Biochemist: Which surface of the target, a DUF1652 domain-containing protein, does this antibody Fv cover?

The target sequence is: MFPLLQLCQIVESGFYPLSCTCTVNPDGSLRVTIIDPESGRVKLLITGVSTATLTSVRETANFIGELRTELKAGRRAFAG

The starting Fv is: VH: QVQLQESGPGLVKPSETLSLTCTVSGFSINDYLWHWVRQAPGKGLEWLGVIYGKEYTNYNTPFTSRLTISVDTSKNQFSLKLSSVTAADTAVYYCARGGGSTLVHWGQGTLVTVSS VL: EIVLTQSPDFQSVTPKEKVTITCRASQSVGKHLHWYQQKPDQSPKLLIKHISQLMSGIPSRFSGSGSGTDFTLTINSLEAEDAATYYCQQYNGLSITFGQGTKLEIK

Here is the predicted structure of the unmutated complex.
Amino acid sequence: MFPLLQLCQIVESGFYPLSCTCTVNPDGSLRVTIIDPESGRVKLLITGVSTATLTSVRETANFIGELRTELKAGRRAFAG
Amino acid sequence: QVQLQESGPGLVKPSETLSLTCTVSGFSINDYLWHWVRQAPGKGLEWLGVIYGKEYTNYNTPFTSRLTISVDTSKNQFSLKLSSVTAADTAVYYCARGGGSTLVHWGQGTLVTVSS
Amino acid sequence: EIVLTQSPDFQSVTPKEKVTITCRASQSVGKHLHWYQQKPDQSPKLLIKHISQLMSGIPSRFSGSGSGTDFTLTINSLEAEDAATYYCQQYNGLSITFGQGTKLEIK
């Protein structure tokens, strides 16, 4: 089980070359914002992401992979 | 050079609604996070809230009952409405473009005075 | 809410001297700690993002450092044009907060 700040750092690293901001809400859920670093354009915004299943490197990598799939599909925003 | 411009009445009566609009050029309003920040004369910066398209808004806790931020895509604008104002709401109001967790571009600011 | 406390509130400074401004967060803010400069009658300007990354066009005499809850803005050789109010800002949650500001004046 990760400290939540460490989890956010891992998630933020998963989208190079895009910029990712991952923050922890007061209720322990995540907000993930993925931005084109050149233009500042928002590529994906997700709020309210539960961390209940993000307890290992593998599970976190799977979550990052799911978000990469959503980026390829062209979704711009949704709630987790 | 200036790509964000606040506009609205400079004087608002107590108990009424303060209404401001930020006109954005050079950027599509639906592509970025947009913020409102205010600064009372001689005081520090106070964040009011953020909007992203029609999908997401979030307001600073003291303002949740009085503040509405909205987008007008056809005019490429976003707006602030703050109800039930008092003298404590007198401030320079800034709109700003978000860069993830930063505020990368700021408007010039517009002073709104709450007075009879 | 994450409270940011800056120190000092005010400093009168001689040109060419080193200036250090601190920002203490009530909780860890990760990398989401940023610095702004506001000159009189102007909008704030983003100087440093993510603790230590200078924005384009910002002189190299400005630097940022820190981690966790303790952060520092340094001006290594103060110039007259640096007279301004400086704010730290965080966004490691639902709400943005700013420090109360540090006003620098030239002696």

Structural biologist: It covers several strands, their neighboring loops and part of a helix. All structures and binding effects here are inferred by computation, not observed. Binder residues carry H: or L: for the heavy or light chain, target residues have no prefix, and numbering is sequential along each chain.

The heavy chain lies over the loop from Ser39 to Val42 and reaches Leu45, Thr47 and Arg76. The light chain meets Glu12 on the helix, the strand residues Thr21, Thr23, Asn25 and Arg31, and Pro26 in a loop.

Biochemist: Each step is compared with the parent, the best design so far. What does L:G30R do?

Structural biologist: L:Gly30, in CDR-L1, only grazes Leu5. The substitution is predicted to be beneficial and joins the parent. Arginine packs against Leu5 and Gln9, forms a salt bridge with Glu12 and hydrogen-bonds to the Cys22 backbone, so its reach and charge probably both help. Elsewhere, H:Arg97 gains a hydrogen bond to the Ser39 backbone.

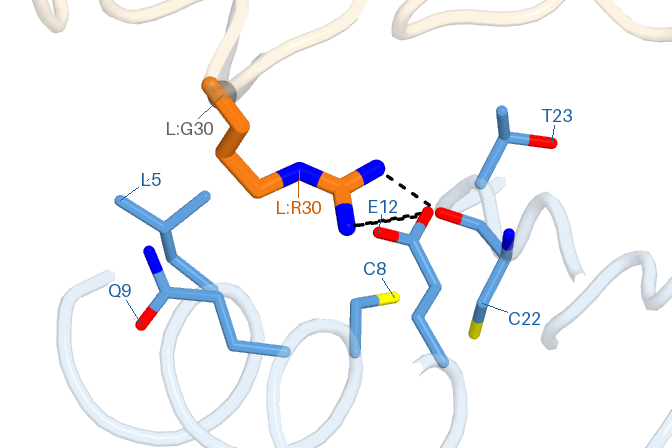
L:G30R, with the old residue gray, the new one orange, and target residues including Leu5, Gln9, Glu12 and Cys22 blue. Only one of the repeated predictions is pictured each time, with dashes for its possible hydrogen bonds; some don't hold up in repeat predictions, and the text doesn't count them.

Biochemist: What about H:Y52F in CDR-H2?

Structural biologist: H:Tyr52 rests against Val42, Leu45 and Ala77. The change is predicted to be neutral, so the parent stays. Phenylalanine keeps those contacts and adds Arg76, suggesting that this largely nonpolar patch has little need for the hydroxyl.

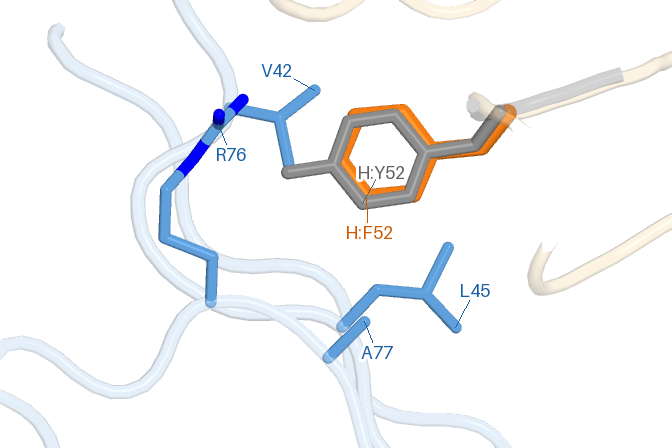
H:Y52F beside Val42, Leu45, Arg76 and Ala77.

Biochemist: And L:H32K?

Structural biologist: L:His32 hydrogen-bonds to Glu12 and lies against Thr21. This variant is inferior by the score. Lysine retains Thr21 but loses the bond to Glu12, while L:Arg30 loses its bond to Cys22. A positive charge near the glutamate apparently cannot replace a well-placed ring.

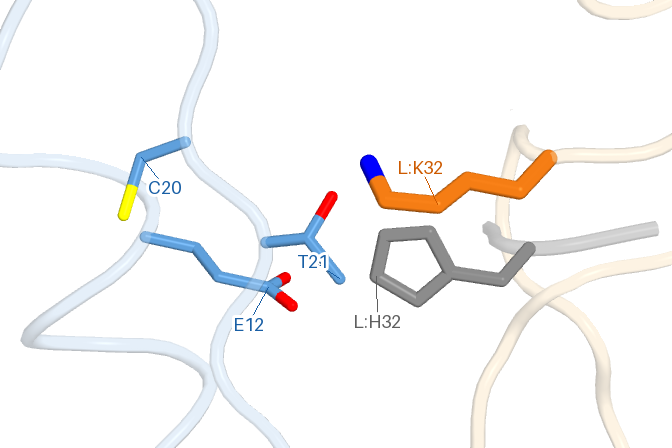
L:H32K with Glu12, Cys20 and Thr21.

Biochemist: How does H:E55W fare?

Structural biologist: H:Glu55, in CDR-H2, touches Ala77. Tryptophan is predicted to be harmless, but is not carried forward. It touches the same alanine, and L:Leu94 picks up Thr23. The large ring seems to find little extra surface to cover.

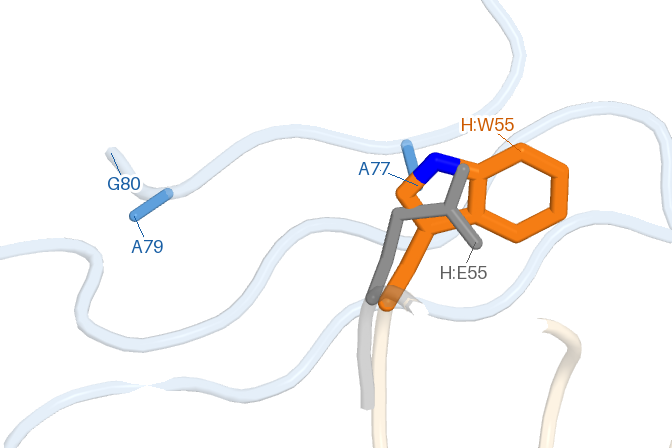
H:E55W near Ala77, Ala79 and Gly80.

Biochemist: What happens with L:Y91W in CDR-L3?

Structural biologist: L:Tyr91 lies against Arg31 and hydrogen-bonds to it. The substitution is predicted to destabilize the complex. Tryptophan keeps the packing without the bond, and L:Arg30 loses contact with Leu5. Its bulk may shift how the light chain sits.

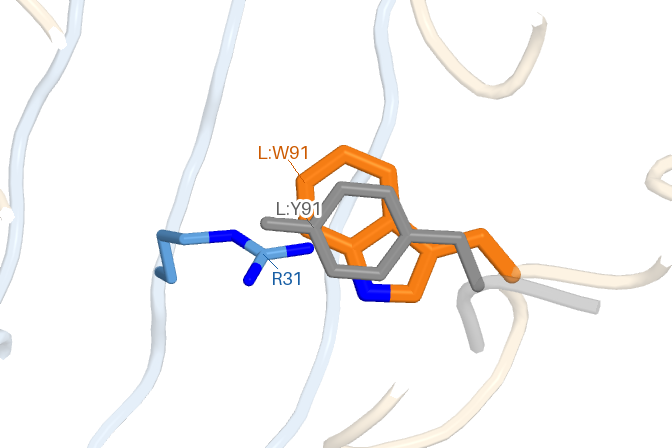
L:Y91W next to Arg31.

Biochemist: And H:L33W in CDR-H1?

Structural biologist: H:Leu33 makes only glancing contact with Thr33, Val42 and Leu45. Tryptophan is predicted to be strongly deleterious. The variant cannot be placed reliably on the target, so it offers no contacts to interpret. Possibly a space that holds leucine is too tight for an indole ring.

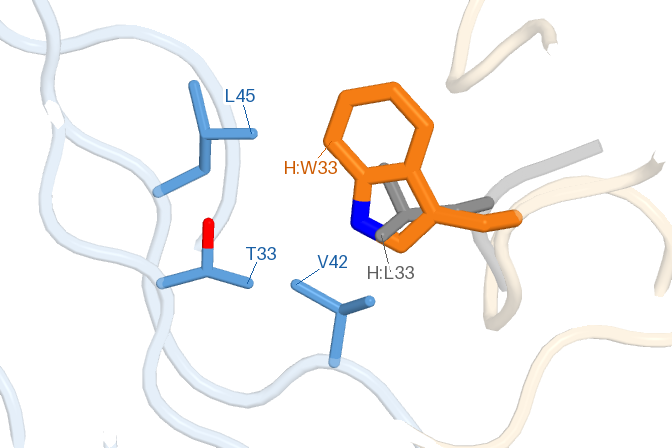
H:L33W with Thr33, Val42 and Leu45.

Biochemist: Back in CDR-L1, what does L:H32Y do?

Structural biologist: The parent's histidine has its hydrogen bond to Glu12 and its contact with Thr21. Tyrosine is predicted to be harmful. Yet it keeps both and adds Thr23. Elsewhere, H:Tyr52 gains Arg76, H:Tyr56 gains Phe78 and the L:Gly93 backbone bonds to Arg31, while H:Glu55 loses Ala77 and L:Arg30 loses Gln9. These mixed changes do not explain the result.

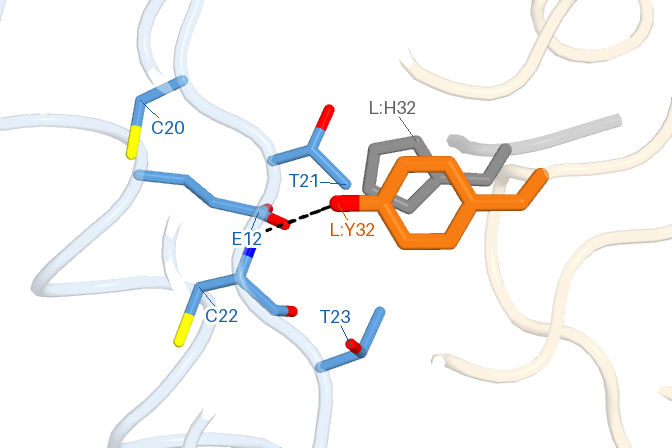
L:H32Y beside Glu12, Thr21 and Thr23.

Biochemist: What about L:R30W?

Structural biologist: L:Arg30 engages Leu5, Gln9, Glu12 and the Cys22 backbone. The variant is inferior to the parent by the score. Tryptophan lies against Gln9 and Glu12, but the salt bridge, backbone hydrogen bond and Leu5 contact disappear. Covering this polar site is probably worth less than pairing with it.

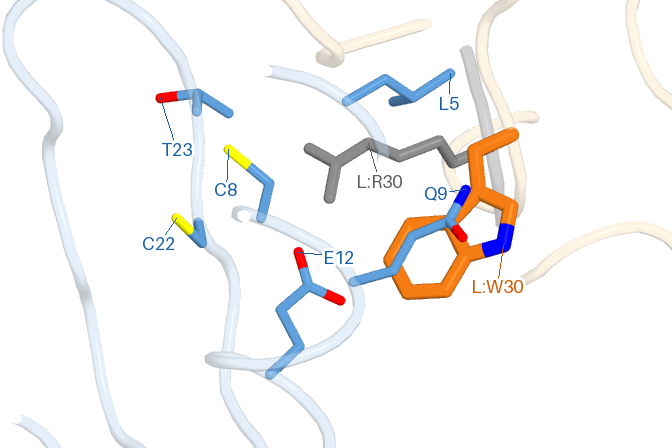
L:R30W with Leu5, Gln9, Glu12 and Cys22.

Biochemist: And next door, L:K31R?

Structural biologist: In this parent, L:Lys31 just brushes Glu12 and Cys20. The step is predicted to be neutral, and lysine stays. Arginine forms a salt bridge with Glu12 and a hydrogen bond to the Cys20 backbone. Those may add little because L:Arg30 and L:His32 already engage the glutamate.

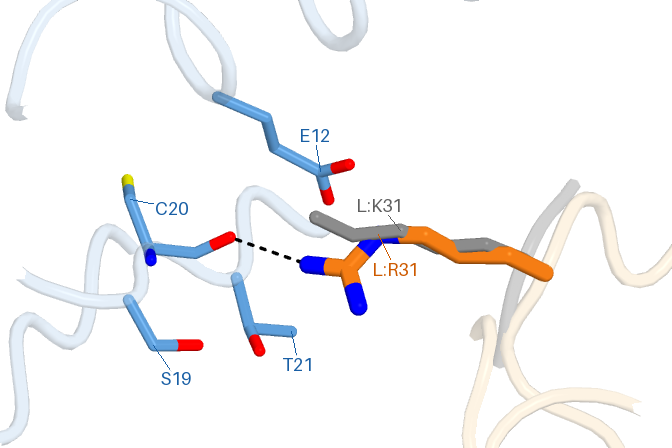
L:K31R near Glu12, Ser19, Cys20 and Thr21.

Biochemist: How does H:Y52D turn out?

Structural biologist: The tyrosine covers Val42, Leu45 and Ala77. Aspartate is predicted to destabilize the complex severely, and no dependable binding arrangement emerges. A short, charged side chain would probably leave this nonpolar patch poorly filled, and burying it would mean stripping away its water.

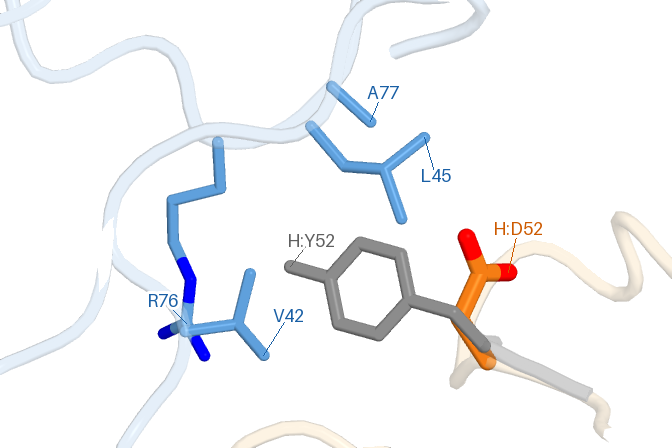
H:Y52D laid onto the parent's pose, with Val42, Leu45, Arg76 and Ala77.

Biochemist: What does H:G100L do in CDR-H3?

Structural biologist: H:Gly100 lightly touches Thr21 and Ile35. The leucine variant is far inferior by the score, and its position on the target is uncertain. There may be no room for that side chain against the strands, or the loop may need a backbone shape that favors glycine.

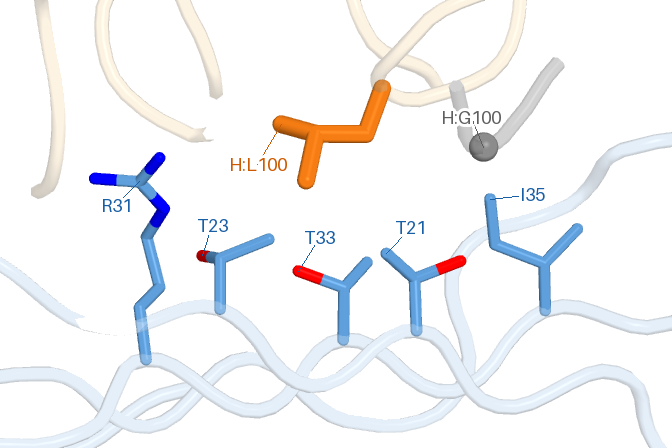
H:G100L with Thr21, Thr23, Arg31, Thr33 and Ile35.

Biochemist: And L:S28A?

Structural biologist: L:Ser28, in CDR-L1, has marginal contact with Leu5. The substitution is predicted to be deleterious. Alanine makes no consistent target contact, and L:Arg30 loses its bond to Cys22, although L:Tyr91 gains Thr21 and the L:Gly93 backbone bonds to Thr23. Serine may help indirectly, by shaping the loop that presents L:Arg30.

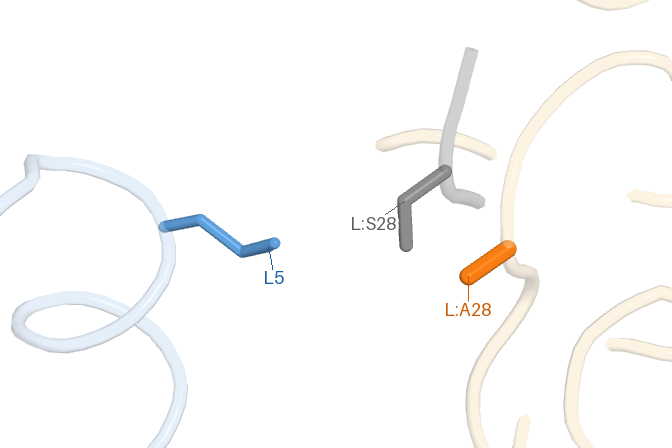
L:S28A near Leu5.

Biochemist: What happens with L:L94H?

Structural biologist: L:Leu94, in CDR-L3, sits against Asn25 and Pro26. Histidine is predicted to be helpful, so the parent now carries L:G30R+L:L94H. It keeps only the Pro26 contact, while H:Glu55 moves from Ala77 to Phe78 and H:Tyr56 also reaches Phe78. The benefit may come from that adjustment across the interface, since the local contacts do not account for it.

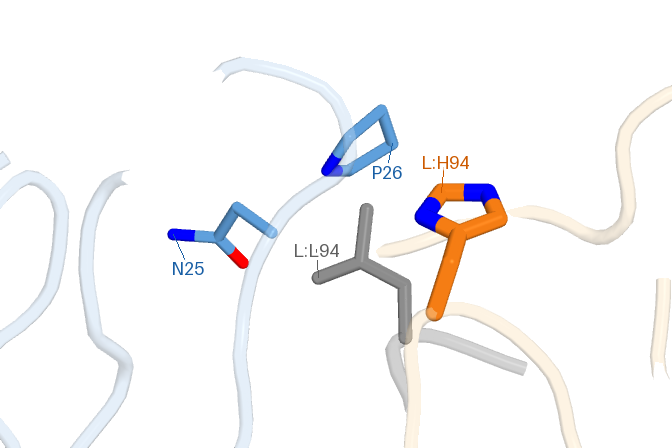
L:L94H beside Asn25 and Pro26.

Biochemist: On that parent, what about H:Y52W?

Structural biologist: Here H:Tyr52 contacts Val42 and Leu45. The variant is about level by the score and is not adopted. Tryptophan adds Arg76 and Ala77, and H:Leu33 settles against Val42, but H:Arg97 loses its bond to Ser39. The patch seems to accept aromatic rings of different sizes.

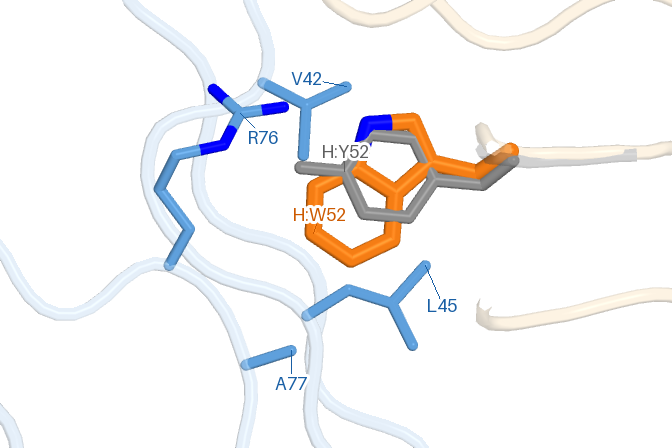
H:Y52W with Val42, Leu45, Arg76 and Ala77.

Biochemist: And L:K31H?

Structural biologist: In the current parent, L:Lys31 forms a salt bridge with Glu12. Replacing it is predicted to be neutral, which leaves the parent unchanged. Histidine hydrogen-bonds to Glu12 instead, and H:Leu33 gains Val42. The exact way this position meets the glutamate appears to matter little.

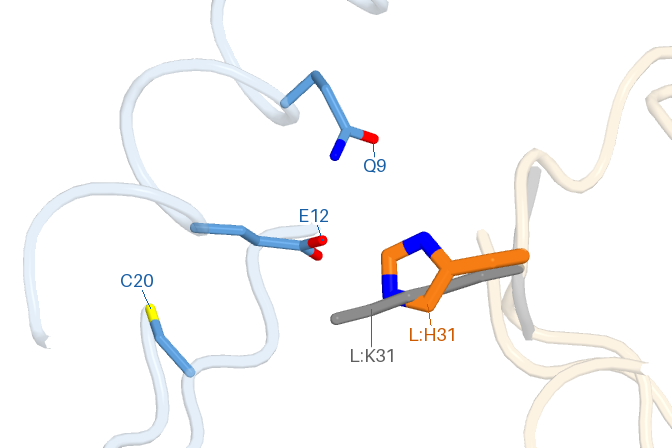
L:K31H near Gln9, Glu12 and Cys20.

Biochemist: How does L:R30F fare?

Structural biologist: L:Arg30 still lies along Leu5 and Gln9, pairing with Glu12 and the Cys22 backbone. Phenylalanine is predicted to be harmful. It touches Leu5, Gln9 and Glu12 but makes neither polar interaction, a likely cost shared with tryptophan. The heavy chain also loses its Phe78 contacts and the bond from H:Tyr56 to Arg31, despite gains at Ser39, Val42 and Ala77.

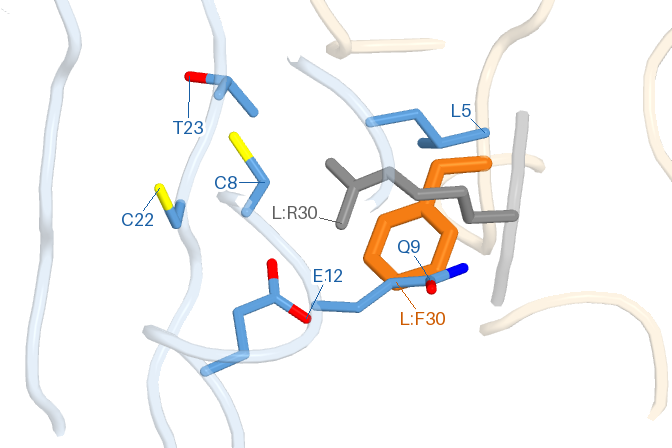
L:R30F beside Leu5, Gln9, Glu12 and Cys22.

Biochemist: What does L:Y91D do?

Structural biologist: L:Tyr91 has its packing and hydrogen bond with Arg31. Aspartate is predicted to stabilize the complex and enters the parent. It only skims Thr21 and Thr23, but the L:His94 backbone now hydrogen-bonds to Arg31, and H:Leu33 packs against Val42.

Tryptophan also loses the tyrosine's bond, with the opposite outcome, so size may be what counts: a smaller residue could let the loop settle around Arg31. Negative charge might help too, though no salt bridge appears.

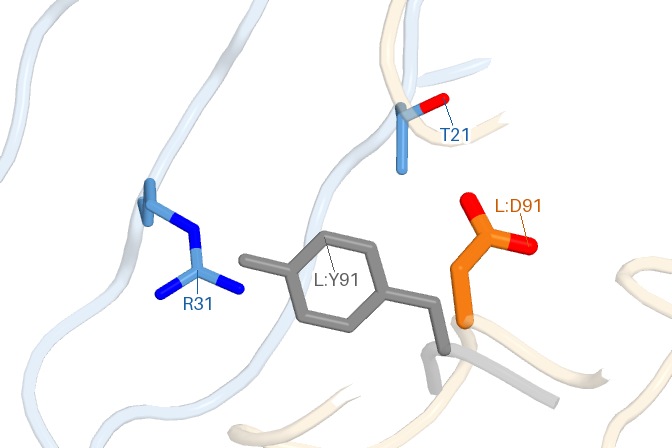
L:Y91D with Thr21 and Arg31.

Biochemist: And H:Y32F in CDR-H1?

Structural biologist: H:Tyr32 leans on Gly40 and Arg41. The substitution is predicted to be neutral, and the parent keeps tyrosine. Phenylalanine makes the same contacts, which suggests that the ring does the work.

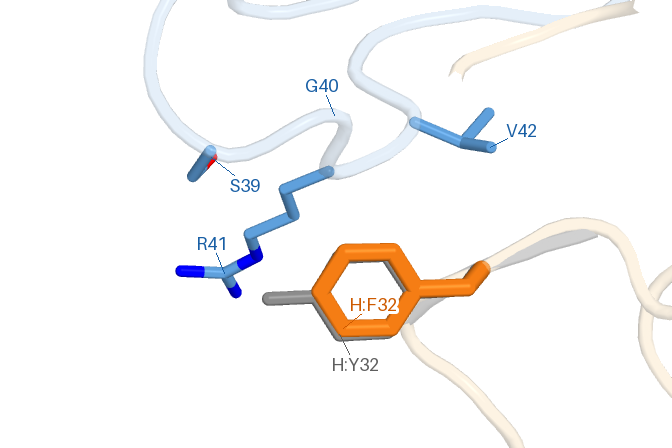
H:Y32F along Ser39, Gly40, Arg41 and Val42.

Biochemist: Which design is best overall?

Structural biologist: The one carrying L:G30R+L:Y91D+L:L94H. It is far superior to the starting Fv by the score, and its interface is predicted with confidence.

Its sequence is: VH: QVQLQESGPGLVKPSETLSLTCTVSGFSINDYLWHWVRQAPGKGLEWLGVIYGKEYTNYNTPFTSRLTISVDTSKNQFSLKLSSVTAADTAVYYCARGGGSTLVHWGQGTLVTVSS VL: EIVLTQSPDFQSVTPKEKVTITCRASQSVRKHLHWYQQKPDQSPKLLIKHISQLMSGIPSRFSGSGSGTDFTLTINSLEAEDAATYYCQQDNGHSITFGQGTKLEIK

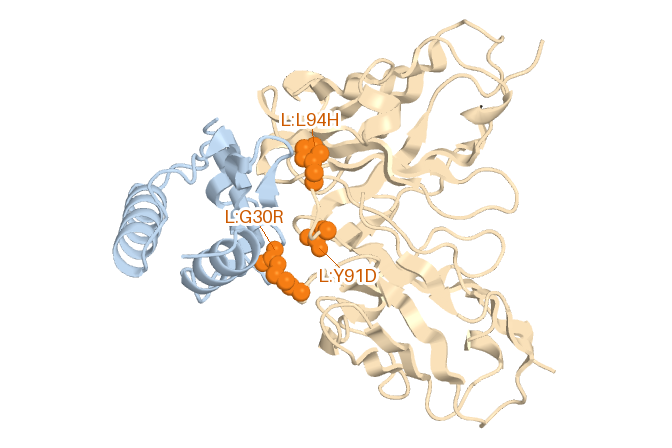
The whole final complex, with the target pale blue, the binder pale orange and side chains that differ from the start as orange spheres.

Biochemist: So what does this target want from a binder?

Structural biologist: At the helix, the predictions favor a long, positive side chain, L:Arg30, that reaches both Glu12 and the Cys22 backbone. Beside it, they prefer L:His32 to lysine or tyrosine. In CDR-L3, they favor a small, acidic L:Asp91 together with L:His94, which rests on Pro26 and offers its backbone to Arg31.

On the heavy chain, they favor an aromatic ring at H:52 over Val42 and Leu45. The modelled interface also has H:Asp31 forming salt bridges with Arg41 and Arg76, H:Tyr56 against Arg31, Leu45 and Phe78, and H:Arg97 bonded to the Ser39 backbone, though no step tests those binder residues. L:31, H:32 and H:55 tolerate the replacements tried, without gain.

The predictions argue against aromatics at L:30, tryptophan at L:91 and aspartate at H:52. They also disfavor added bulk at H:Leu33 or H:Gly100 and removal of the L:Ser28 hydroxyl, so a residue with little target contact is not necessarily free to change.